Changing an antibody Fv against a NIL domain-containing protein

Our target is a NIL domain-containing protein from Chloroflexota: MEQTIQRRVKLIYPPSLIDEPLLYRLIQRFGLMVNIRRAHVEATEAWLVVDLEGPSERVEEGLAWMQKQGVLVEMVEQ

We start from this Fv, its heavy and light chains each numbered sequentially: VH: QVQLVQSGAEVKKPGASVKVSCKASGYTFLNDAIHWVRQAPGQGLEWMGRINLLTSVTKYAPRLQDRVTMTRDTSTSTVYMELSSLRSEDTAVYYCAREQFFLNSMYWGQGTTVTVSS VL: DVVMTQSPLSLPVTLGQPASISCKSSQSLDDGDLDTELHWFQQRPGQSPRRLIYKVSNRDSGVPDRFSGSGSGTDFTLKISRVEAEDVGVYYCMQDGDDEATFGQGTRLEIK

A model of the two together, with the target as the first chain:
Amino acid sequence: MEQTIQRRVKLIYPPSLIDEPLLYRLIQRFGLMVNIRRAHVEATEAWLVVDLEGPSERVEEGLAWMQKQGVLVEMVEQ
Amino acid sequence: QVQLVQSGAEVKKPGASVKVSCKASGYTFLNDAIHWVRQAPGQGLEWMGRINLLTSVTKYAPRLQDRVTMTRDTSTSTVYMELSSLRSEDTAVYYCAREQFFLNSMYWGQGTTVTVSS
Amino acid sequence: DVVMTQSPLSLPVTLGQPASISCKSSQSLDDGDLDTELHWFQQRPGQSPRRLIYKVSNRDSGVPDRFSGSGSGTDFTLKISRVEAEDVGVYYCMQDGDDEATFGQGTRLEIK
Repeated sequence: MEQTIQRRVKLIYPPSLIDEPLLYRLIQRFGLMVNIRRAHVEATEAWLVVDLEGPSERVEEGLAWMQKQGVLVEMVEQ
Repeated sequence: QVQLVQSGAEVKKPGASVKVSCKASGYTFLNDAIHWVRQAPGQGLEWMGRINLLTSVTKYAPRLQDRVTMTRDTSTSTVYMELSSLRSEDTAVYYCAREQFFLNSMYWGQGTTVTVSS
Repeated sequence: DVVMTQSPLSLPVTLGQPASISCKSSQSLDDGDLDTELHWFQQRPGQSPRRLIYKVSNRDSGVPDRFSGSGSGTDFTLKISRVEAEDVGVYYCMQDGDDEATFGQGTRLEIK
């Protein structure tokens, strides 16, 4: 049985990924609910603080996937 | 510079378990994974599994998943690979490797020789 | 279960000449809009492995530019434009999937 969890993370984008629809792909690929809490977007710097919600396995797979794309992922203490 | 230091050589009997450690020193960046790779004498590389250092999620090679466990101790920056029910075929050099996703780099430990003999 | 097949398994080369190593996967490694997780490793005699190329064509830090990677789908190639004495060793391709990674069987490069 899957447990639904919520994780708050900061996603720090390298400049090459700022124009990529990574949140869309994350949602489509892993079926996660995503809620943006804070955002900072400049031409060469972007980061988001988001809540990811879904089955624990899917949330963890999604975080690993973001890392493999080159996004710096930090856990945010709640 | 980031370095990985593995525990020393082990000699084990069939049916025993072995636990190899891999300690990161120097630069510590937490957006990484640790892979374990082994190489039997005269053979190629075999991927055993990985542990994600952010989430602690493990993935294991299907051939080994019933016998291998990978864990970490965040307080000592150490990852462990434990292989149970050892057989002579498990005689190999065991490597850990740290993949740094954000930095696009990879570092390898020096290897740990595990010998399984009666 | 993805099988990686390298050819040739043994590659004798004259110093200064080019070398080429093929790696074929049992299924496509393409993932649409995502980078292909196909990597190349070198293991010199008596040493730990070293990653040379990540995600098909990107050289790791400190890897000489005589090494290059290419390919897509199921077919990938590692090239060495001019083989040097320190290039002796075994070369492996590896796919790194969501659930498991698998190495090719290795290609032994020797100076003839």

Every structure here comes from a model, and every effect on binding is predicted by scoring those structures, not measured.

1. We begin with heavy F101Y in CDR-H3 and light D33Y and D35N in CDR-L1, which together are predicted to be beneficial. Light D33 only grazes target R25, whereas tyrosine lies against target L22, R25 and W65 and hydrogen-bonds to E20. Light N35 adds a hydrogen bond to target Q69, and heavy Y101 stays against target Q67 and K68. The new contacts point to CDR-L1, but we cannot divide the credit. All three changes carry forward.

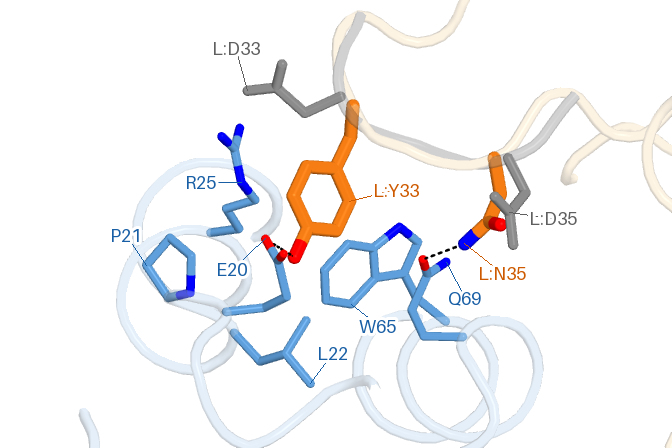
Light D33Y and D35N with target E20, P21, L22, R25, W65 and Q69; old side chains are gray, new ones orange and target residues blue. Dashes in these pictures mark polar contacts in a single prediction; the text follows the consensus of the predictions, so the two can differ.

2. Heavy N52F, in CDR-H2, is superior by the score. The asparagine's hydrogen bond to target Q67 gives way to a ring resting across A64, Q67 and K68. Covering this helix face seems to outweigh that bond, along with the links to target K68 that light K55 and the light D96 side chain give up. We keep the phenylalanine.

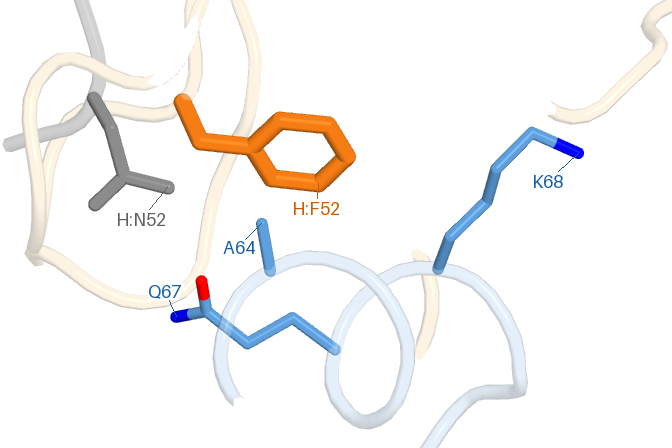
Heavy N52F with target A64, Q67 and K68.

3. In the same loop, heavy V57A is predicted to be deleterious. Valine reaches target E60, E61 and A64, while alanine reaches only E60. Salt bridges appear elsewhere, but apparently do not repay the lost cover on the helix, so valine stays.

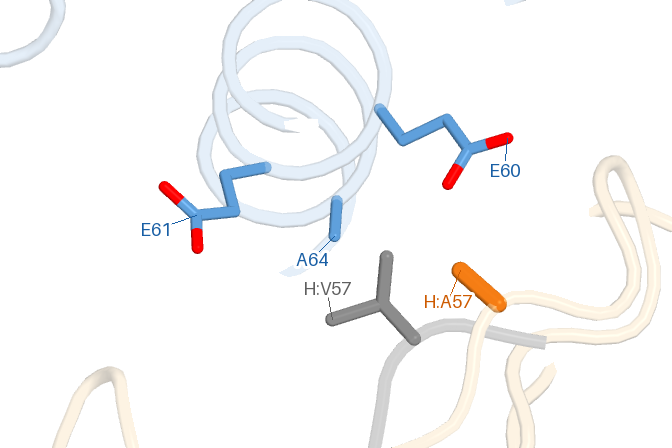
Heavy V57A with target E60, E61 and A64.

4. This step combines heavy T55Y, heavy F102W and light D31Y, and the predicted effect is neutral. Heavy Y55 adds contact with target M75 and a hydrogen bond to R7, and the tryptophan extends to target Y13. Light position 31, however, loses its salt bridge to target R25. Gains and losses may cancel, or each may matter little. We keep none of them.

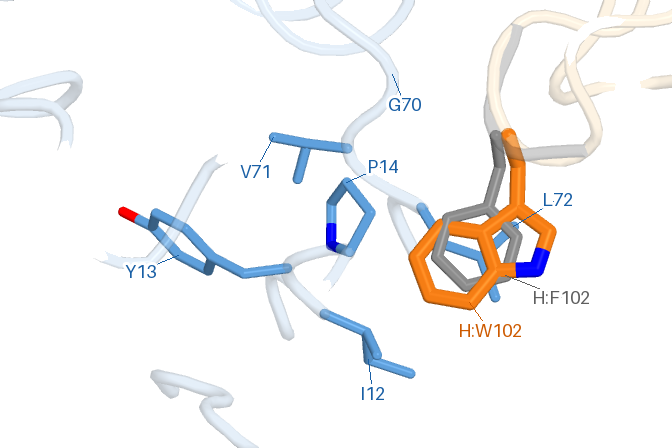
Heavy F102W with target I12, Y13, P14 and L72.

5. Heavy L30R, in CDR-H1, is level by the score with the best design so far. Either residue hydrogen-bonds to target Q67 through its backbone, which probably explains why the side chain matters little. Leucine remains.

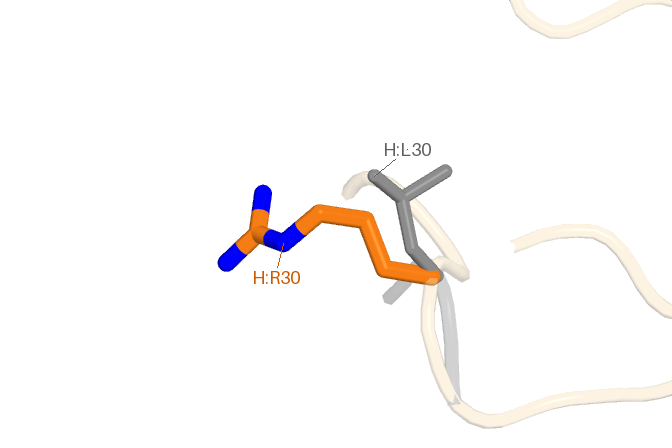
Heavy L30R, with no target residue near enough to draw.

6. For heavy Y101I, the prediction is neutral. Isoleucine holds on to target K68 and exchanges Q67 for G70, so an aromatic ring seems optional here. We continue with tyrosine.

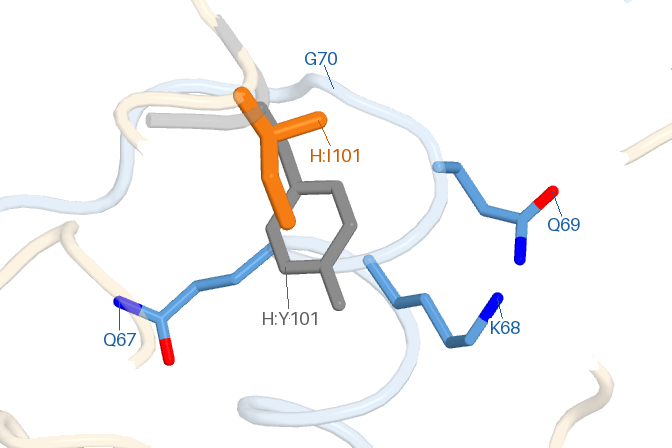
Heavy Y101I with target Q67, K68, Q69 and G70.

7. Heavy T55N with light D31E and D96W is far inferior by the score. The asparagine hydrogen-bonds to target E60 but leaves L63, and the glutamate fails to keep the salt bridge to target R25. In CDR-L3, tryptophan touches target K68 without the former backbone hydrogen bond, while heavy R50 and F52 lose contact with that lysine. Disturbing its surroundings is a plausible cause, though no change is tested alone. We discard the set.

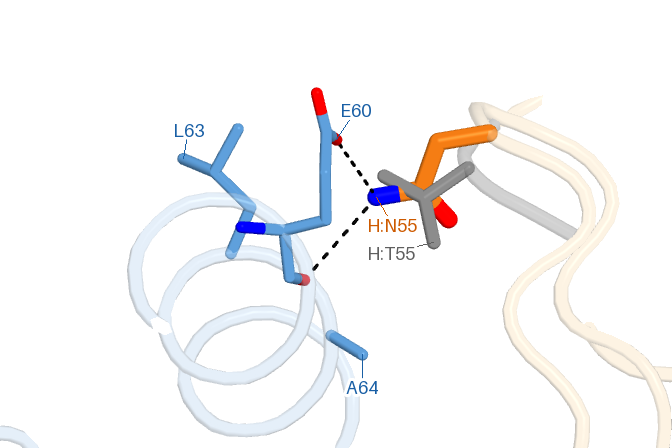
Heavy T55N with target E60, L63 and A64.

8. Heavy F102Y is predicted to be neutral. The ring still sits against target P14 and L72, trading I12 for G70, and its new hydroxyl finds no hydrogen bond on the target. Phenylalanine stays.

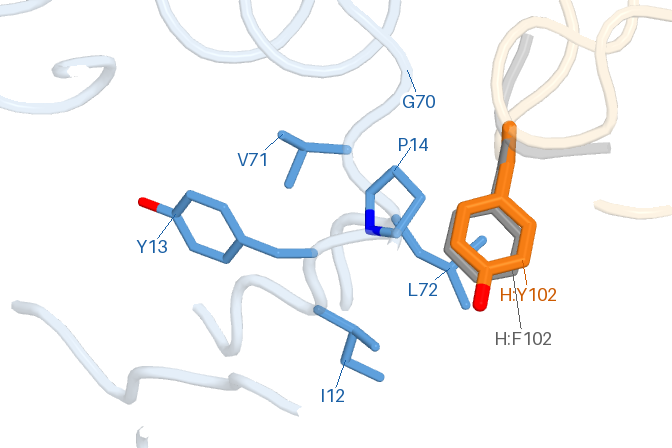
Heavy F102Y with target I12, P14, G70 and L72.

9. Now take heavy R50Y and F52L with light Y33R, a combination predicted to be strongly deleterious. Replacing heavy R50 removes a positive charge near target K68, but also removes contact with it. Heavy L52 retains only target A64, and light R33 merely brushes target P21 and the like-charged R25, where tyrosine sits snugly. Thinner contact at all three sites may explain the result, and we take none forward.

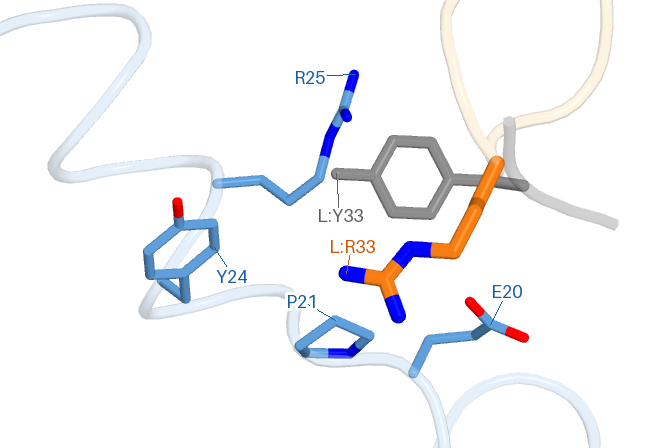
Light Y33R with target E20, P21, Y24 and R25.

10. Heavy Y101H is neither superior nor inferior by the score. The smaller, polar ring meets target Q67 and K68 just as tyrosine does, again suggesting a tolerant position. We stay with tyrosine.

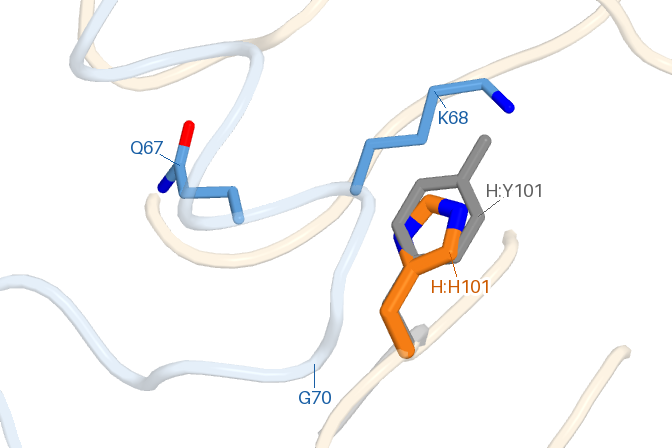
Heavy Y101H with target Q67, K68 and G70.

11. With heavy L54V, in CDR-H2, the design is inferior by the score. Leucine spans from target Q67 on the helix to V73 and M75 on the strand. Valine keeps only Q67, and is probably too short to cover that hydrophobic patch. We retain leucine.

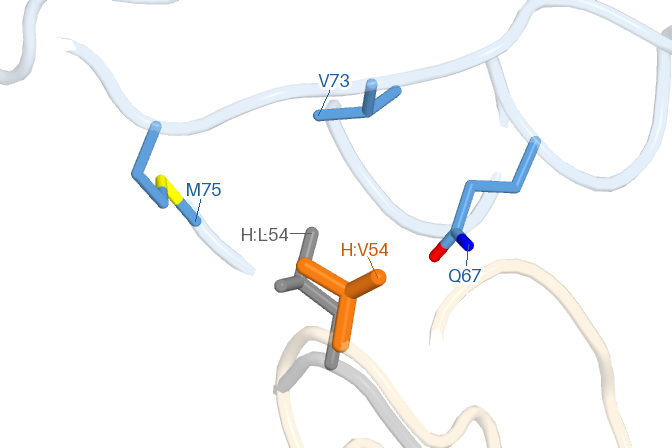
Heavy L54V with target Q67, V73 and M75.

12. Next door, heavy L53P is predicted to be beneficial. Neither residue makes lasting contact with the target, so the contacts do not explain this. Proline restricts the backbone and might steady the loop between heavy F52 and L54, but that is conjecture. It joins the best design so far.

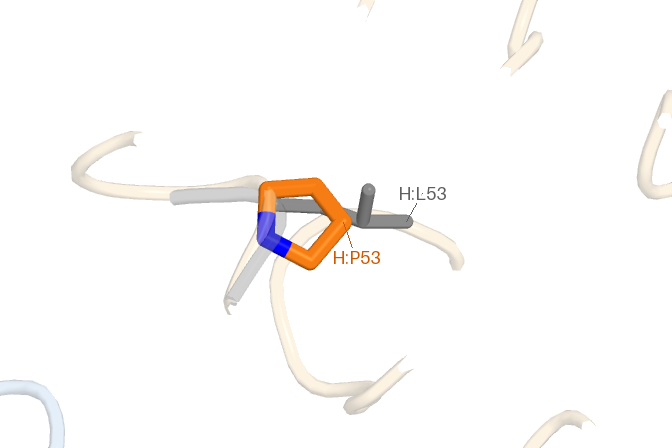
Heavy L53P, with no target residue within drawing range.

13. We revisit heavy F102Y with the proline in place, and its predicted effect is neutral. Tyrosine preserves contact with target P14, G70 and L72 and lets go of I12, apparently at little cost. We leave phenylalanine there.

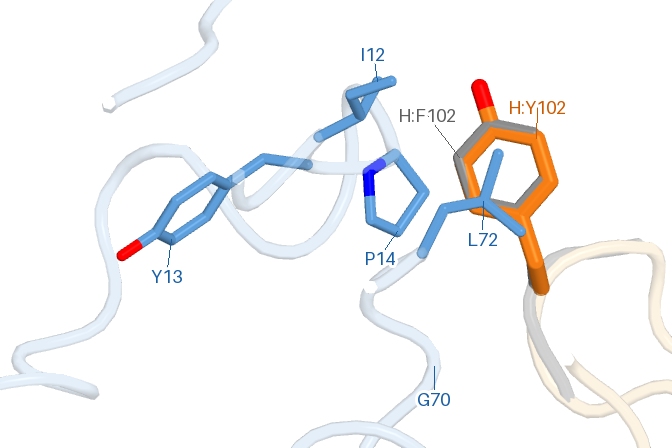
Heavy F102Y with target I12, Y13, P14, G70 and L72.

14. Heavy N31Y, in CDR-H1, comes out about even by the score. Asparagine hydrogen-bonds to target Q67 and the V73 backbone; tyrosine bonds to E74 instead, while still touching L72. This looks like a fair exchange, and asparagine stays.

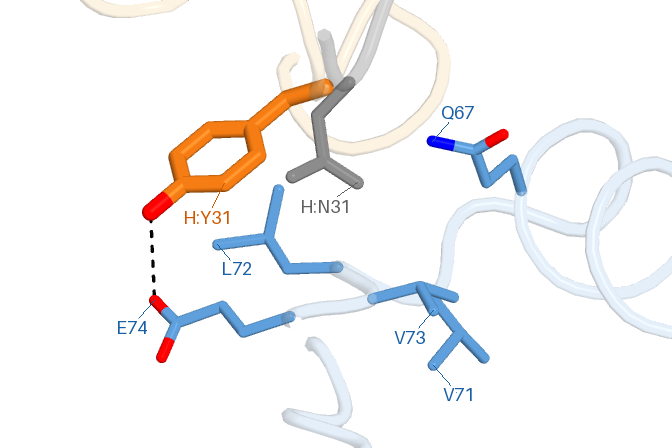
Heavy N31Y with target Q67, L72, V73 and E74.

15. Together, heavy N31F, L54V and F102I are predicted to be strongly deleterious. Phenylalanine cannot make the asparagine's side-chain hydrogen bonds and loses its hold on the target. Valine scarcely reaches target V73 and M75, and isoleucine gives up target I12 and P14. The valine is already unfavorable alone in step 11, so it likely contributes, but the other shares are unknown. We drop all three.

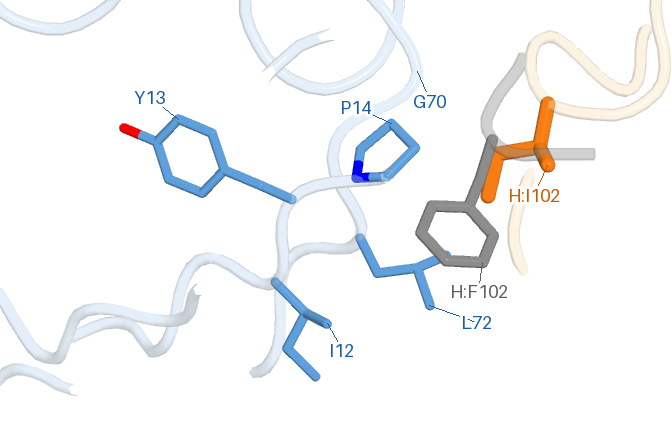
Heavy F102I with target I12, P14, G70 and L72.

16. Light L34G, in CDR-L1, is predicted to be neutral. Leucine only skims target E20 at this stage, so glycine, with no stable contact, seems to forfeit little. We do not adopt it.

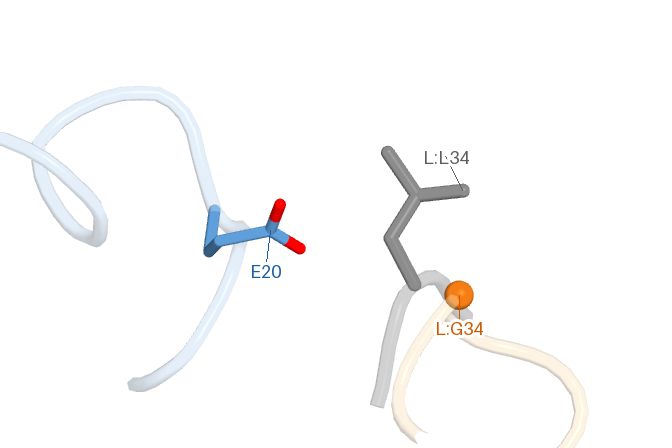
Light L34G with target E20.

The best design overall comes from step 12 and is far superior to the start by the score, with a confidently predicted interface. It carries heavy N52F, L53P and F101Y, and light D33Y and D35N: VH: QVQLVQSGAEVKKPGASVKVSCKASGYTFLNDAIHWVRQAPGQGLEWMGRIFPLTSVTKYAPRLQDRVTMTRDTSTSTVYMELSSLRSEDTAVYYCAREQYFLNSMYWGQGTTVTVSS VL: DVVMTQSPLSLPVTLGQPASISCKSSQSLDDGYLNTELHWFQQRPGQSPRRLIYKVSNRDSGVPDRFSGSGSGTDFTLKISRVEAEDVGVYYCMQDGDDEATFGQGTRLEIK

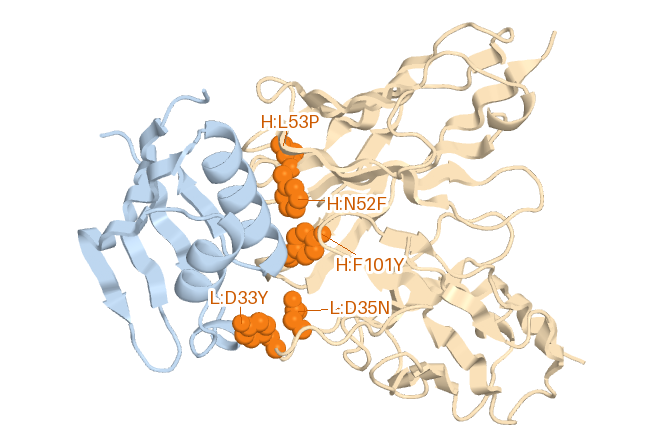
The whole final complex, with the target pale blue, the binder pale orange and side chains that differ from the start as orange spheres.

So what does this target want? The predictions favor hydrophobic cover over its helix from E60 to K68 and the neighboring strand. CDR-H2 supplies much of it, with an aromatic ring at heavy 52, leucine's reach at 54 and valine's bulk at 57. Proline is favored at heavy 53 without any stable contact of its own.

Elsewhere there is more freedom. Heavy 102 accepts phenylalanine, tyrosine or tryptophan against target P14 and L72, heavy 101 accepts tyrosine, histidine or isoleucine, and heavy 31 does about equally well with the hydrogen bonds of asparagine or tyrosine. On the light chain, the favored design has Y33 and N35, which arrive as part of a group, and acidic E37, D96 and D98 around target K68.

The predictions argue against shortening heavy 54 or 57, and against combinations that uncover target K68 or strip contacts from the strand around V73. Extra contacts alone do not guarantee better predicted binding.